Fitting a nanobody to a CAP domain surface

A surface that mixes greasy side chains with polar groups and exposed backbone poses a double problem. A binder must cover the hydrophobic parts closely, yet replace the hydrogen bonds to water that each buried polar group gives up. The target here, a CAP domain-containing protein from Chitinophagaceae, presents such a surface across its helices, strands and loops. All structures and binding outcomes below come from computational prediction, and none has been measured.

Target sequence: MNQHRTGMGLAPLQWDKTIYTEAVEHSNDMAKHRVVFGHDGFDNRFNAIKSKLGYLRGGAENVALGHLDAQAVVNGWLHSPGHKKNIEGSYNLTAIGIAQSNDGNLYFTQIFIYKPN

Starting nanobody (VHH): QVKLQESGGGLVQPGGSLRLSCASSVPLNSEWYLGWYRQAPGKQRELVAGIAEYGVTNYADSVKGRFTISRDDAKNTVFLQMNSLTTEDTAVYYCNANDPGVLFGSNYWGQGTQVTVSS

Computed backbone of the complex, before any changes:
Amino acid sequence: MNQHRTGMGLAPLQWDKTIYTEAVEHSNDMAKHRVVFGHDGFDNRFNAIKSKLGYLRGGAENVALGHLDAQAVVNGWLHSPGHKKNIEGSYNLTAIGIAQSNDGNLYFTQIFIYKPN
Amino acid sequence: QVKLQESGGGLVQPGGSLRLSCASSVPLNSEWYLGWYRQAPGKQRELVAGIAEYGVTNYADSVKGRFTISRDDAKNTVFLQMNSLTTEDTAVYYCNANDPGVLFGSNYWGQGTQVTVSS
């Protein structure tokens, strides 16, 4: 992901533990079918991150489902205009959470955050 | 506006089969997650089956091996083949489409079709 961003002249994203926690939780929720695959509840995840990191100016989220490794997921997102827009967005922090369901499918959540300062 | 319309529900005896259809008012994007959910009276809505990009499928444990989800993008239609039905399968079945490339307003739901399994 950061290789793509630096190839475009964008600053690389920094990994963040607080974001990771929320991303893993959402991937687990989808993998256990507690929520629909997608972005439902993103406002709650954003607010949970804000409560720990302080002031945030923006956020976005990408999700994926399949029998794919992380590189294949990112490559697929780069061929999807909505997901690509998030990857190329004005953010500075990110993390990817991965969960596996009982049927062996992998669920991916990547959250992007812009924290000024 | 995406509109989803379910059909194919009805009354069936235990052990019987039904095939549900869901027609979309717009072309189905290959990256969309398409699914069937159900809600029995007094219960929360639960996942039945989903089909994602690249033909990846997932099923609730209670229906695995009996139900099959499929999609026909040329016909803008999602199907649920339901075999070996039991009374526990009685519910309203809802079609769902989710565009994972859109952060807000990405979920679309049908109005539902009743499936009743009764001897």

Residues are numbered sequentially along each chain, without an antibody numbering scheme. Every swap is in the binder, and each candidate is built from and compared with the reference, the best design so far. Initially that is the starting nanobody.

Note on N58Q with L103F: predicted binding goes down. In the reference, CDR2's Asn58 hydrogen-bonds to target Tyr107, and CDR3's Leu103 lies against target His39, Phe42 and Glu61. Both replacements are larger, and either might disturb the fit, but the candidate has no reliable pose in which to check. Neither swap is kept.

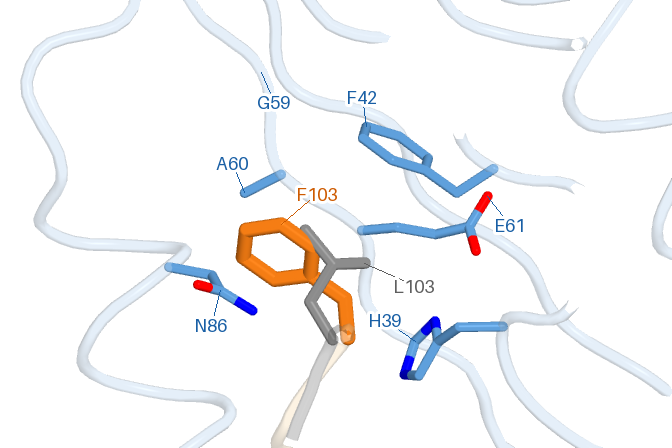
L103F near target His39, Phe42 and Glu61, with the old side chain in gray, the new one in orange and target residues in blue. Throughout, dashed lines are the polar contacts of just the one model drawn; the discussion ignores those that don't recur across predictions.

With Y33L and P100T, the predicted association with the target deteriorates sharply. Tyr33 in CDR1 had covered target Phe37 and Leu65. Pro100 in CDR3 had rested on target Phe37 and His83, its backbone hydrogen-bonding to His39 and His83. The candidate gives up both an aromatic ring and proline's backbone restraint, and cannot be placed with confidence. The blame cannot be divided from this pair alone.

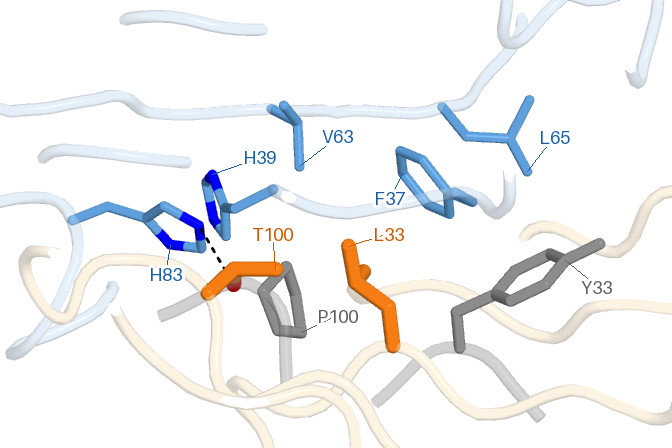
Y33L and P100T with target Phe37, His39, Leu65 and His83.

L103F alone is predicted to be strongly unfavorable, and no dependable pose emerges. The swap therefore needs no help from N58Q to do harm. An aromatic partner for target Phe42 sounds attractive, but the space that leucine fills is also bordered by target His39 and Glu61, and a rigid ring is probably too bulky for it.

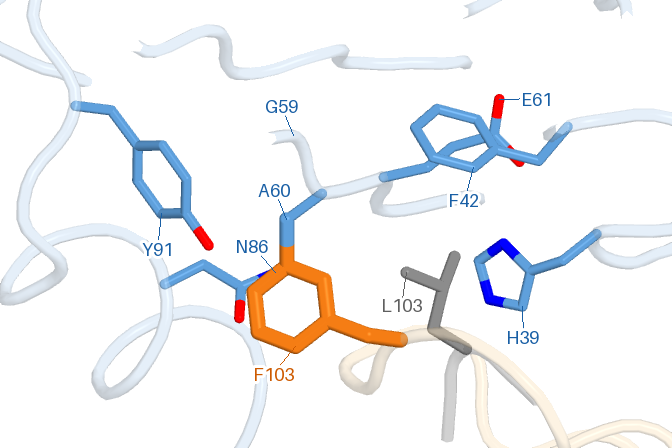
L103F among target His39, Phe42, Ala60 and Glu61.

Upon G101T and L103T, both in CDR3, the complex is predicted to form more readily. Gly101 only grazed target Gly82 and His83, whereas Thr101 packs against them. Thr103 gives up leucine's contact with target His39, keeps Phe42 and Glu61, adds Ala60 and hydrogen-bonds to the Glu61 backbone. Threonine's methyl and hydroxyl plausibly suit a spot where a greasy ring adjoins an exposed strand.

Elsewhere, binder Tyr33 shifts from target Leu65 to Val36, binder Val56 replaces Ala52 against that leucine, and binder Pro100 stops packing on target His83. The two swaps share the credit, and this candidate becomes the reference.

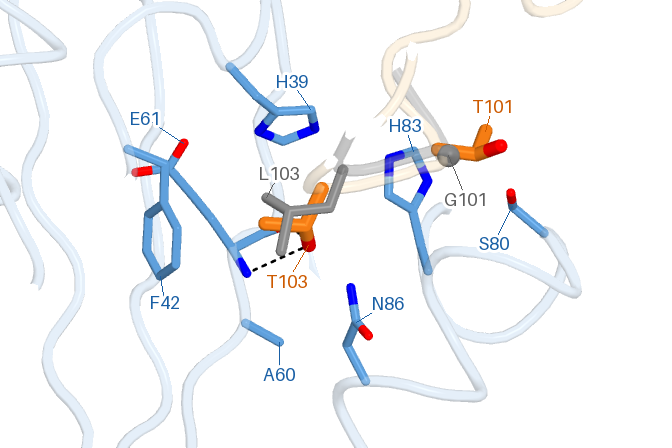
G101T and L103T with target Phe42, Ala60, Glu61 and His83.

Note on V56Q with D99H: predicted binding goes down steeply. Val56 in CDR2 had sat on target Leu65 and Gly66, while Asp99 in CDR3 only brushed target His39. A long polar glutamine may be a poor cover for leucine, and the lost charge at 99 could also matter. With no credible pose, the cause stays open.

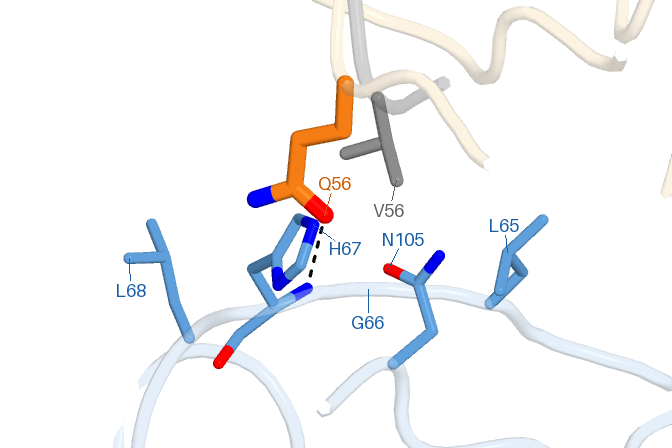
V56Q beside target Leu65 and Gly66.

With P100F and T103S, the modelled association deteriorates severely, leaving no trustworthy pose. Binder Pro100 had packed on target Phe37 and made backbone hydrogen bonds to His39 and His83. Phenylalanine adds bulk and frees that backbone. Serine at 103 retains a hydroxyl but lacks the methyl that probably helps threonine pack by target Phe42 and Ala60. Either change could be responsible.

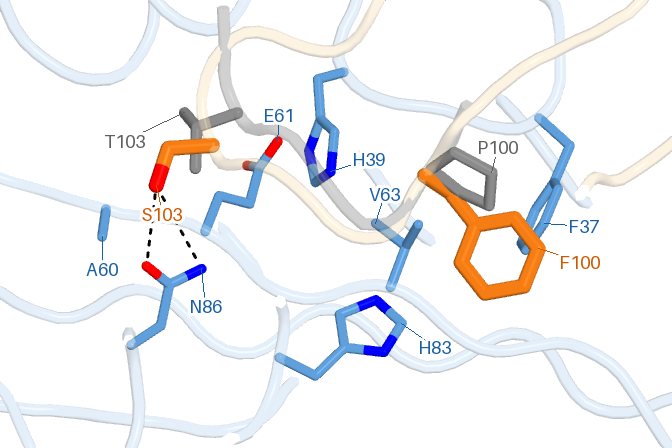
P100F and T103S with target Phe37, His39, Ala60, Glu61 and His83.

E53R with Y59W, both in CDR2, is predicted to be favorable. Glu53 had no lasting contact, but Arg53 hydrogen-bonds to the backbone of target Gly76. Arginine is long and can donate to a carbonyl, which glutamate normally cannot. Tyr59 only skimmed target His33 and Asp103, while Trp59 makes a backbone hydrogen bond to Asp103, so any effect of its ring is probably through positioning. Binder Asn58 also settles against target Leu65. Both swaps pass into the new reference, their separate shares unknown.

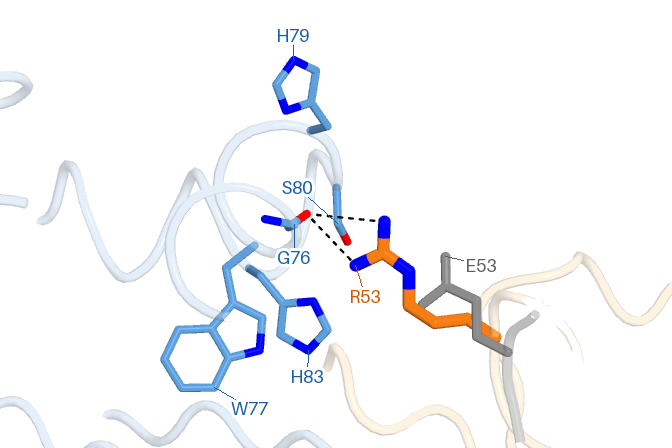
E53R near target Gly76, His79 and Ser80.

Upon T57Y and T101I, the complex is expected to form far less readily, and its geometry is uncertain. Thr57 in CDR2 had made a backbone hydrogen bond to target Asn105, and binder Thr101 had fitted against target Gly82 and His83. Tyrosine could in principle keep the backbone bond but needs much more room. Isoleucine keeps threonine's branching while growing and losing the hydroxyl. Crowding at either position is plausible.

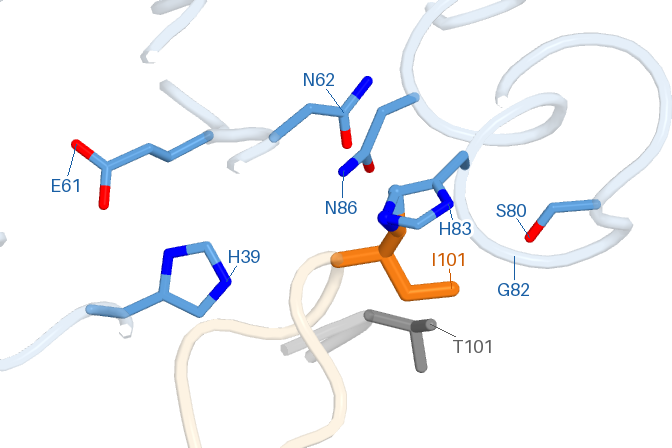
T101I near target Gly82, His83 and Asn86.

Note on Y33L, now alone: predicted binding drops a long way. In the current reference, binder Tyr33 lies across target Val36 and Phe37, and the leucine version finds no convincing pose. Leucine is hydrophobic too, so greasiness appears insufficient. The reach and flat face of the tyrosine ring may be what this patch needs.

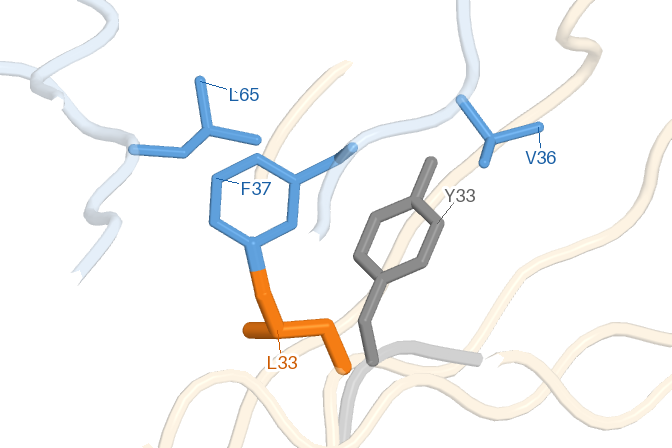
Y33L opposite target Val36, Phe37 and Leu65.

With Y33I, the predicted association again deteriorates sharply, without a reliable pose. Isoleucine branches closer to the backbone than leucine, but it is no better a substitute for tyrosine against target Val36 and Phe37. Two aliphatic failures support a need for the ring, although neither rules out a role for its hydroxyl.

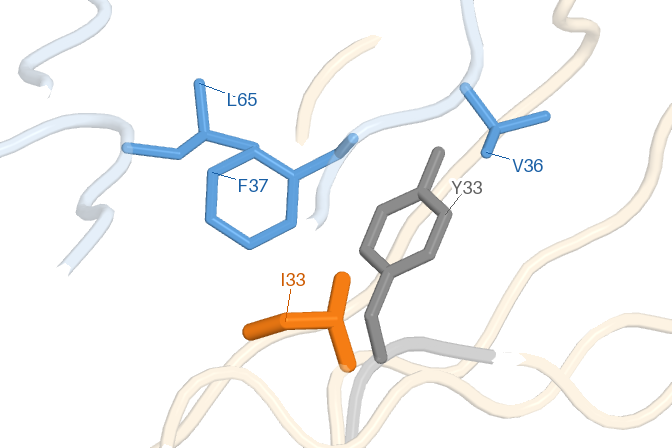
Y33I opposite target Val36, Phe37 and Leu65.

V56I with N107W is computed to be strongly unfavorable. Isoleucine adds just one carbon where binder Val56 meets target Leu65 and Gly66. Tryptophan is the more drastic change, putting a large indole where CDR3's Asn107 had hydrogen-bonded to target Asp40. That makes it the natural suspect, but the candidate cannot be positioned confidently and the swaps are not separated.

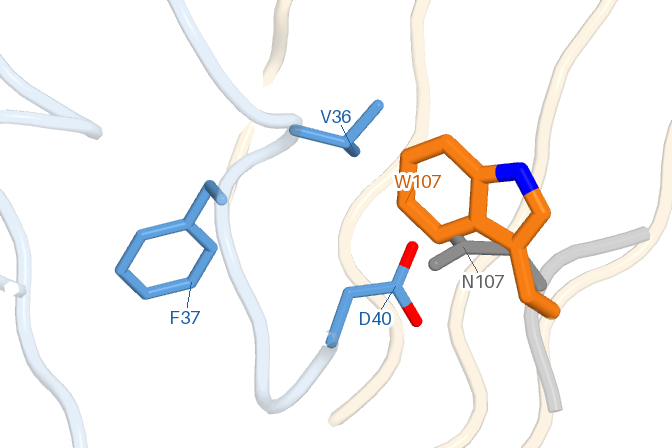
N107W, laid onto the earlier design's pose, with target Val36, Phe37 and Asp40.

Upon Y54L and V102I, the complex is predicted to form about as readily as before. Tyr54 in CDR2 had only a glancing contact with target Gly76, and leucine has no steady one. In CDR3, Ile102 grazes target His39 just as valine did. Binder Arg53 loses its bond to target Gly76, while hydrogen bonds appear from the backbone of binder Trp59 to target His33 and from binder Asp61 to target Asn102. These shifts may offset each other, and the reference stands.

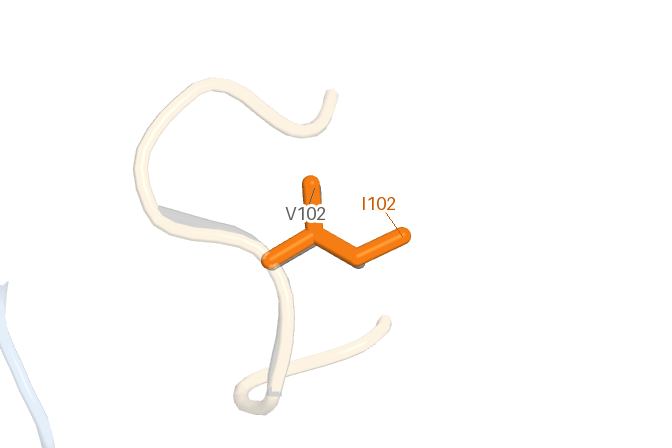
V102I, with no target residue close enough to be drawn.

Note on N98D: predicted binding falls heavily, and no dependable pose remains. Asn98 in CDR3 had hydrogen-bonded to the backbone of target Phe37. Aspartate has almost the same shape but exchanges the amide NH2 for a charged oxygen. If the partner is the backbone carbonyl, the swap removes a donor and sets a negative charge against an acceptor, which would explain so large an effect.

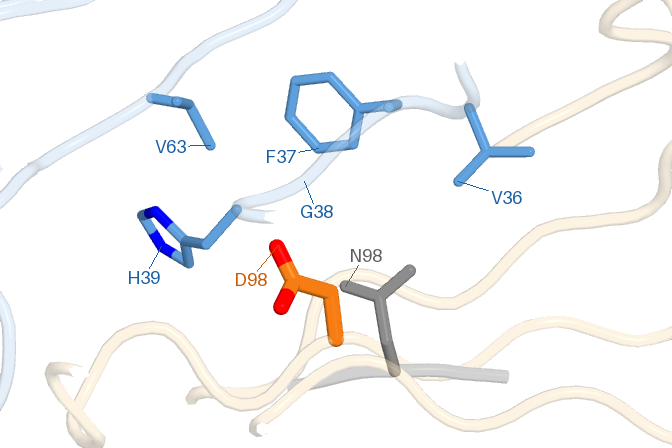
N98D beside target Phe37, Gly38 and His39.

With N96L, the predicted association improves. Asn96, at the base of CDR3, scarcely reached target Val36, whereas Leu96 packs against it, joining binder Tyr33, Tyr37 and Trp109 around that valine. Replacing an amide with a hydrocarbon of similar size probably completes a hydrophobic cluster. This gain belongs to a single swap, and the candidate becomes the reference.

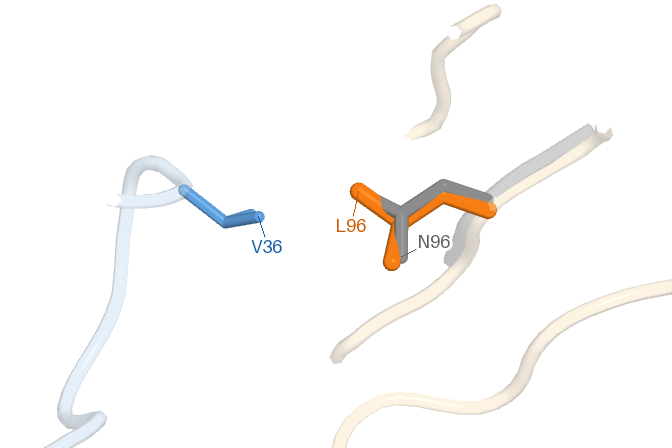
N96L next to target Val36.

F104L has no clear effect on predicted binding. Phe104 in CDR3 rests on target Phe42, while leucine makes only light contact with target Phe42 and Asp43. The packing weakens without an evident penalty, suggesting that this ring contact contributes little. The reference keeps phenylalanine.

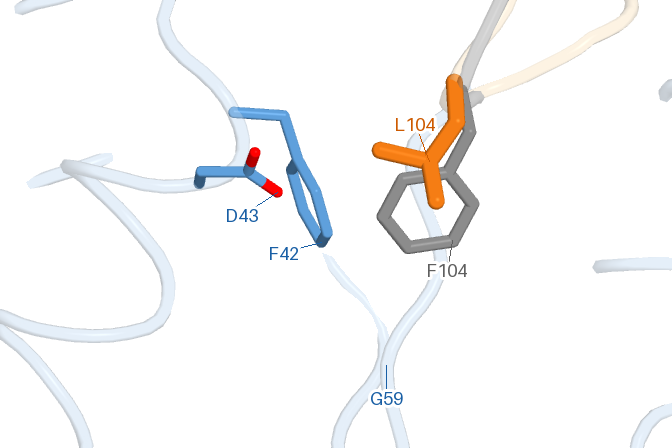
F104L near target Phe42 and Asp43.

Upon E31D and W59Y, the complex is predicted to form much less readily. In CDR1, the shorter Asp31 keeps glutamate's hydrogen bond to target Ser80 but no longer packs against it. Restoring binder Tyr59 loses the backbone bond to target Asp103, leaving only faint contact there and at His33.

The changes spread. Binder Tyr33 leaves target Val36, and binder Asn98 and Pro100 lose their holds on target Phe37. In exchange, binder Ala52, Val56 and Pro100 gain packing on target Leu65, Gly66 and His83, respectively. The nanobody seems to slip away from the Val36 and Phe37 patch, though which swap drives this is unresolved.

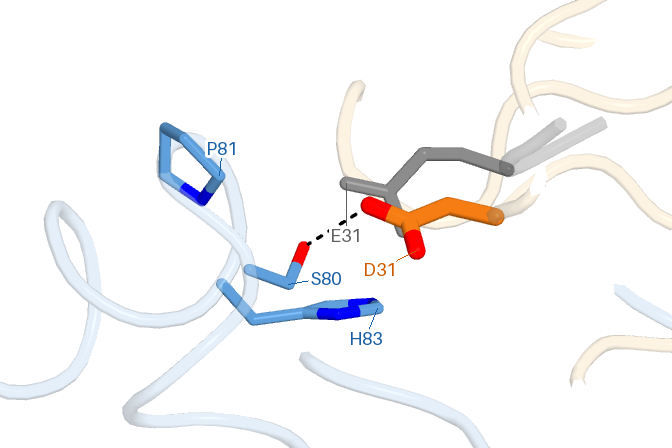
E31D with target Ser80, Pro81 and His83.

Note on Y54L alone: predicted binding stays roughly put. The faint contact of binder Tyr54 with target Gly76 disappears, and binder Arg53 again loses its bond to that glycine's backbone. Tyrosine may help orient its neighbor, but that particular bond appears dispensable. The swap is not kept.

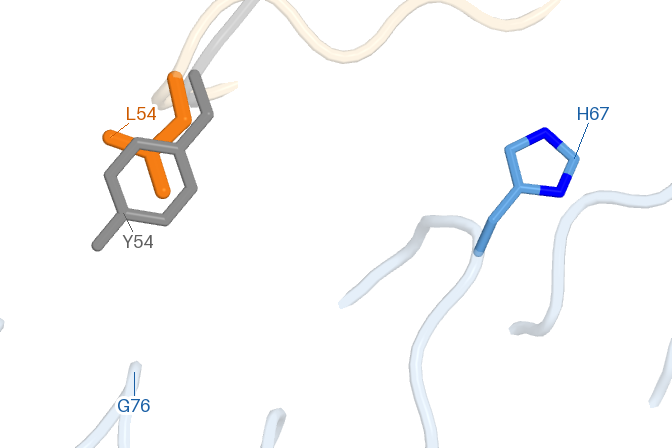
Y54L near target His67 and Gly76.

The best design overall carries E53R, Y59W, N96L, G101T and L103T. Its predicted binding is far better than that of the start, with moderate confidence in the modelled interface.

Final nanobody: QVKLQESGGGLVQPGGSLRLSCASSVPLNSEWYLGWYRQAPGKQRELVAGIARYGVTNWADSVKGRFTISRDDAKNTVFLQMNSLTTEDTAVYYCLANDPTVTFGSNYWGQGTQVTVSS

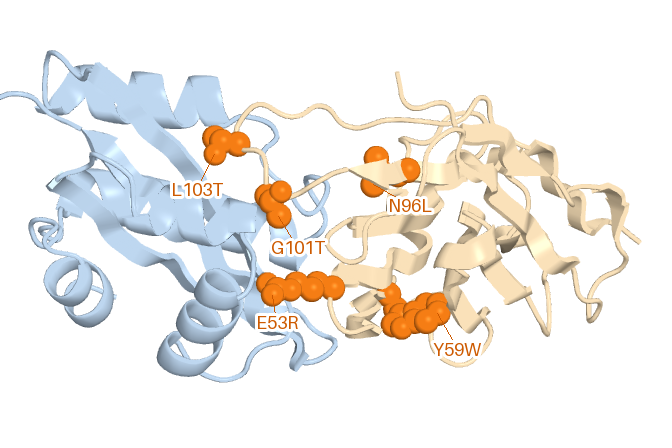
The final complex, with the target in pale blue, the binder in pale orange and side chains that differ from the start as orange spheres.

The predictions favor a binder that encloses target Val36 and Phe37. That means tyrosine at binder position 33 and leucine at 96, alongside framework Tyr37 and Trp109, with Asn98 bonding to the target backbone. Pro100 also rests on this patch, though it is only ever changed in pairs. Further along CDR3, the favored combination is threonine at 101, against target Gly82 and His83, and threonine at 103, packing by target Phe42 and bonding to the Glu61 backbone.

Around this core, the predictions favor Arg53 together with Trp59. In the final model, the arginine reaches the backbone of target Gly76 and His79 and packs on Ser80. The design also retains binder Glu31 at target Ser80, Val56 on target Leu65, and Asn58 and Asn107 bonded to target Tyr107 and Asp40, respectively. Binder positions 54, 102 and 104 tolerate the hydrophobic replacements tried.

The clearest things to avoid are leucine or isoleucine at binder position 33, aspartate at 98 and phenylalanine at 103. The paired swaps suggest similar caution about enlarging residues that already fit. The predicted gains come mostly where a loose contact is filled or an exposed backbone group finds a partner.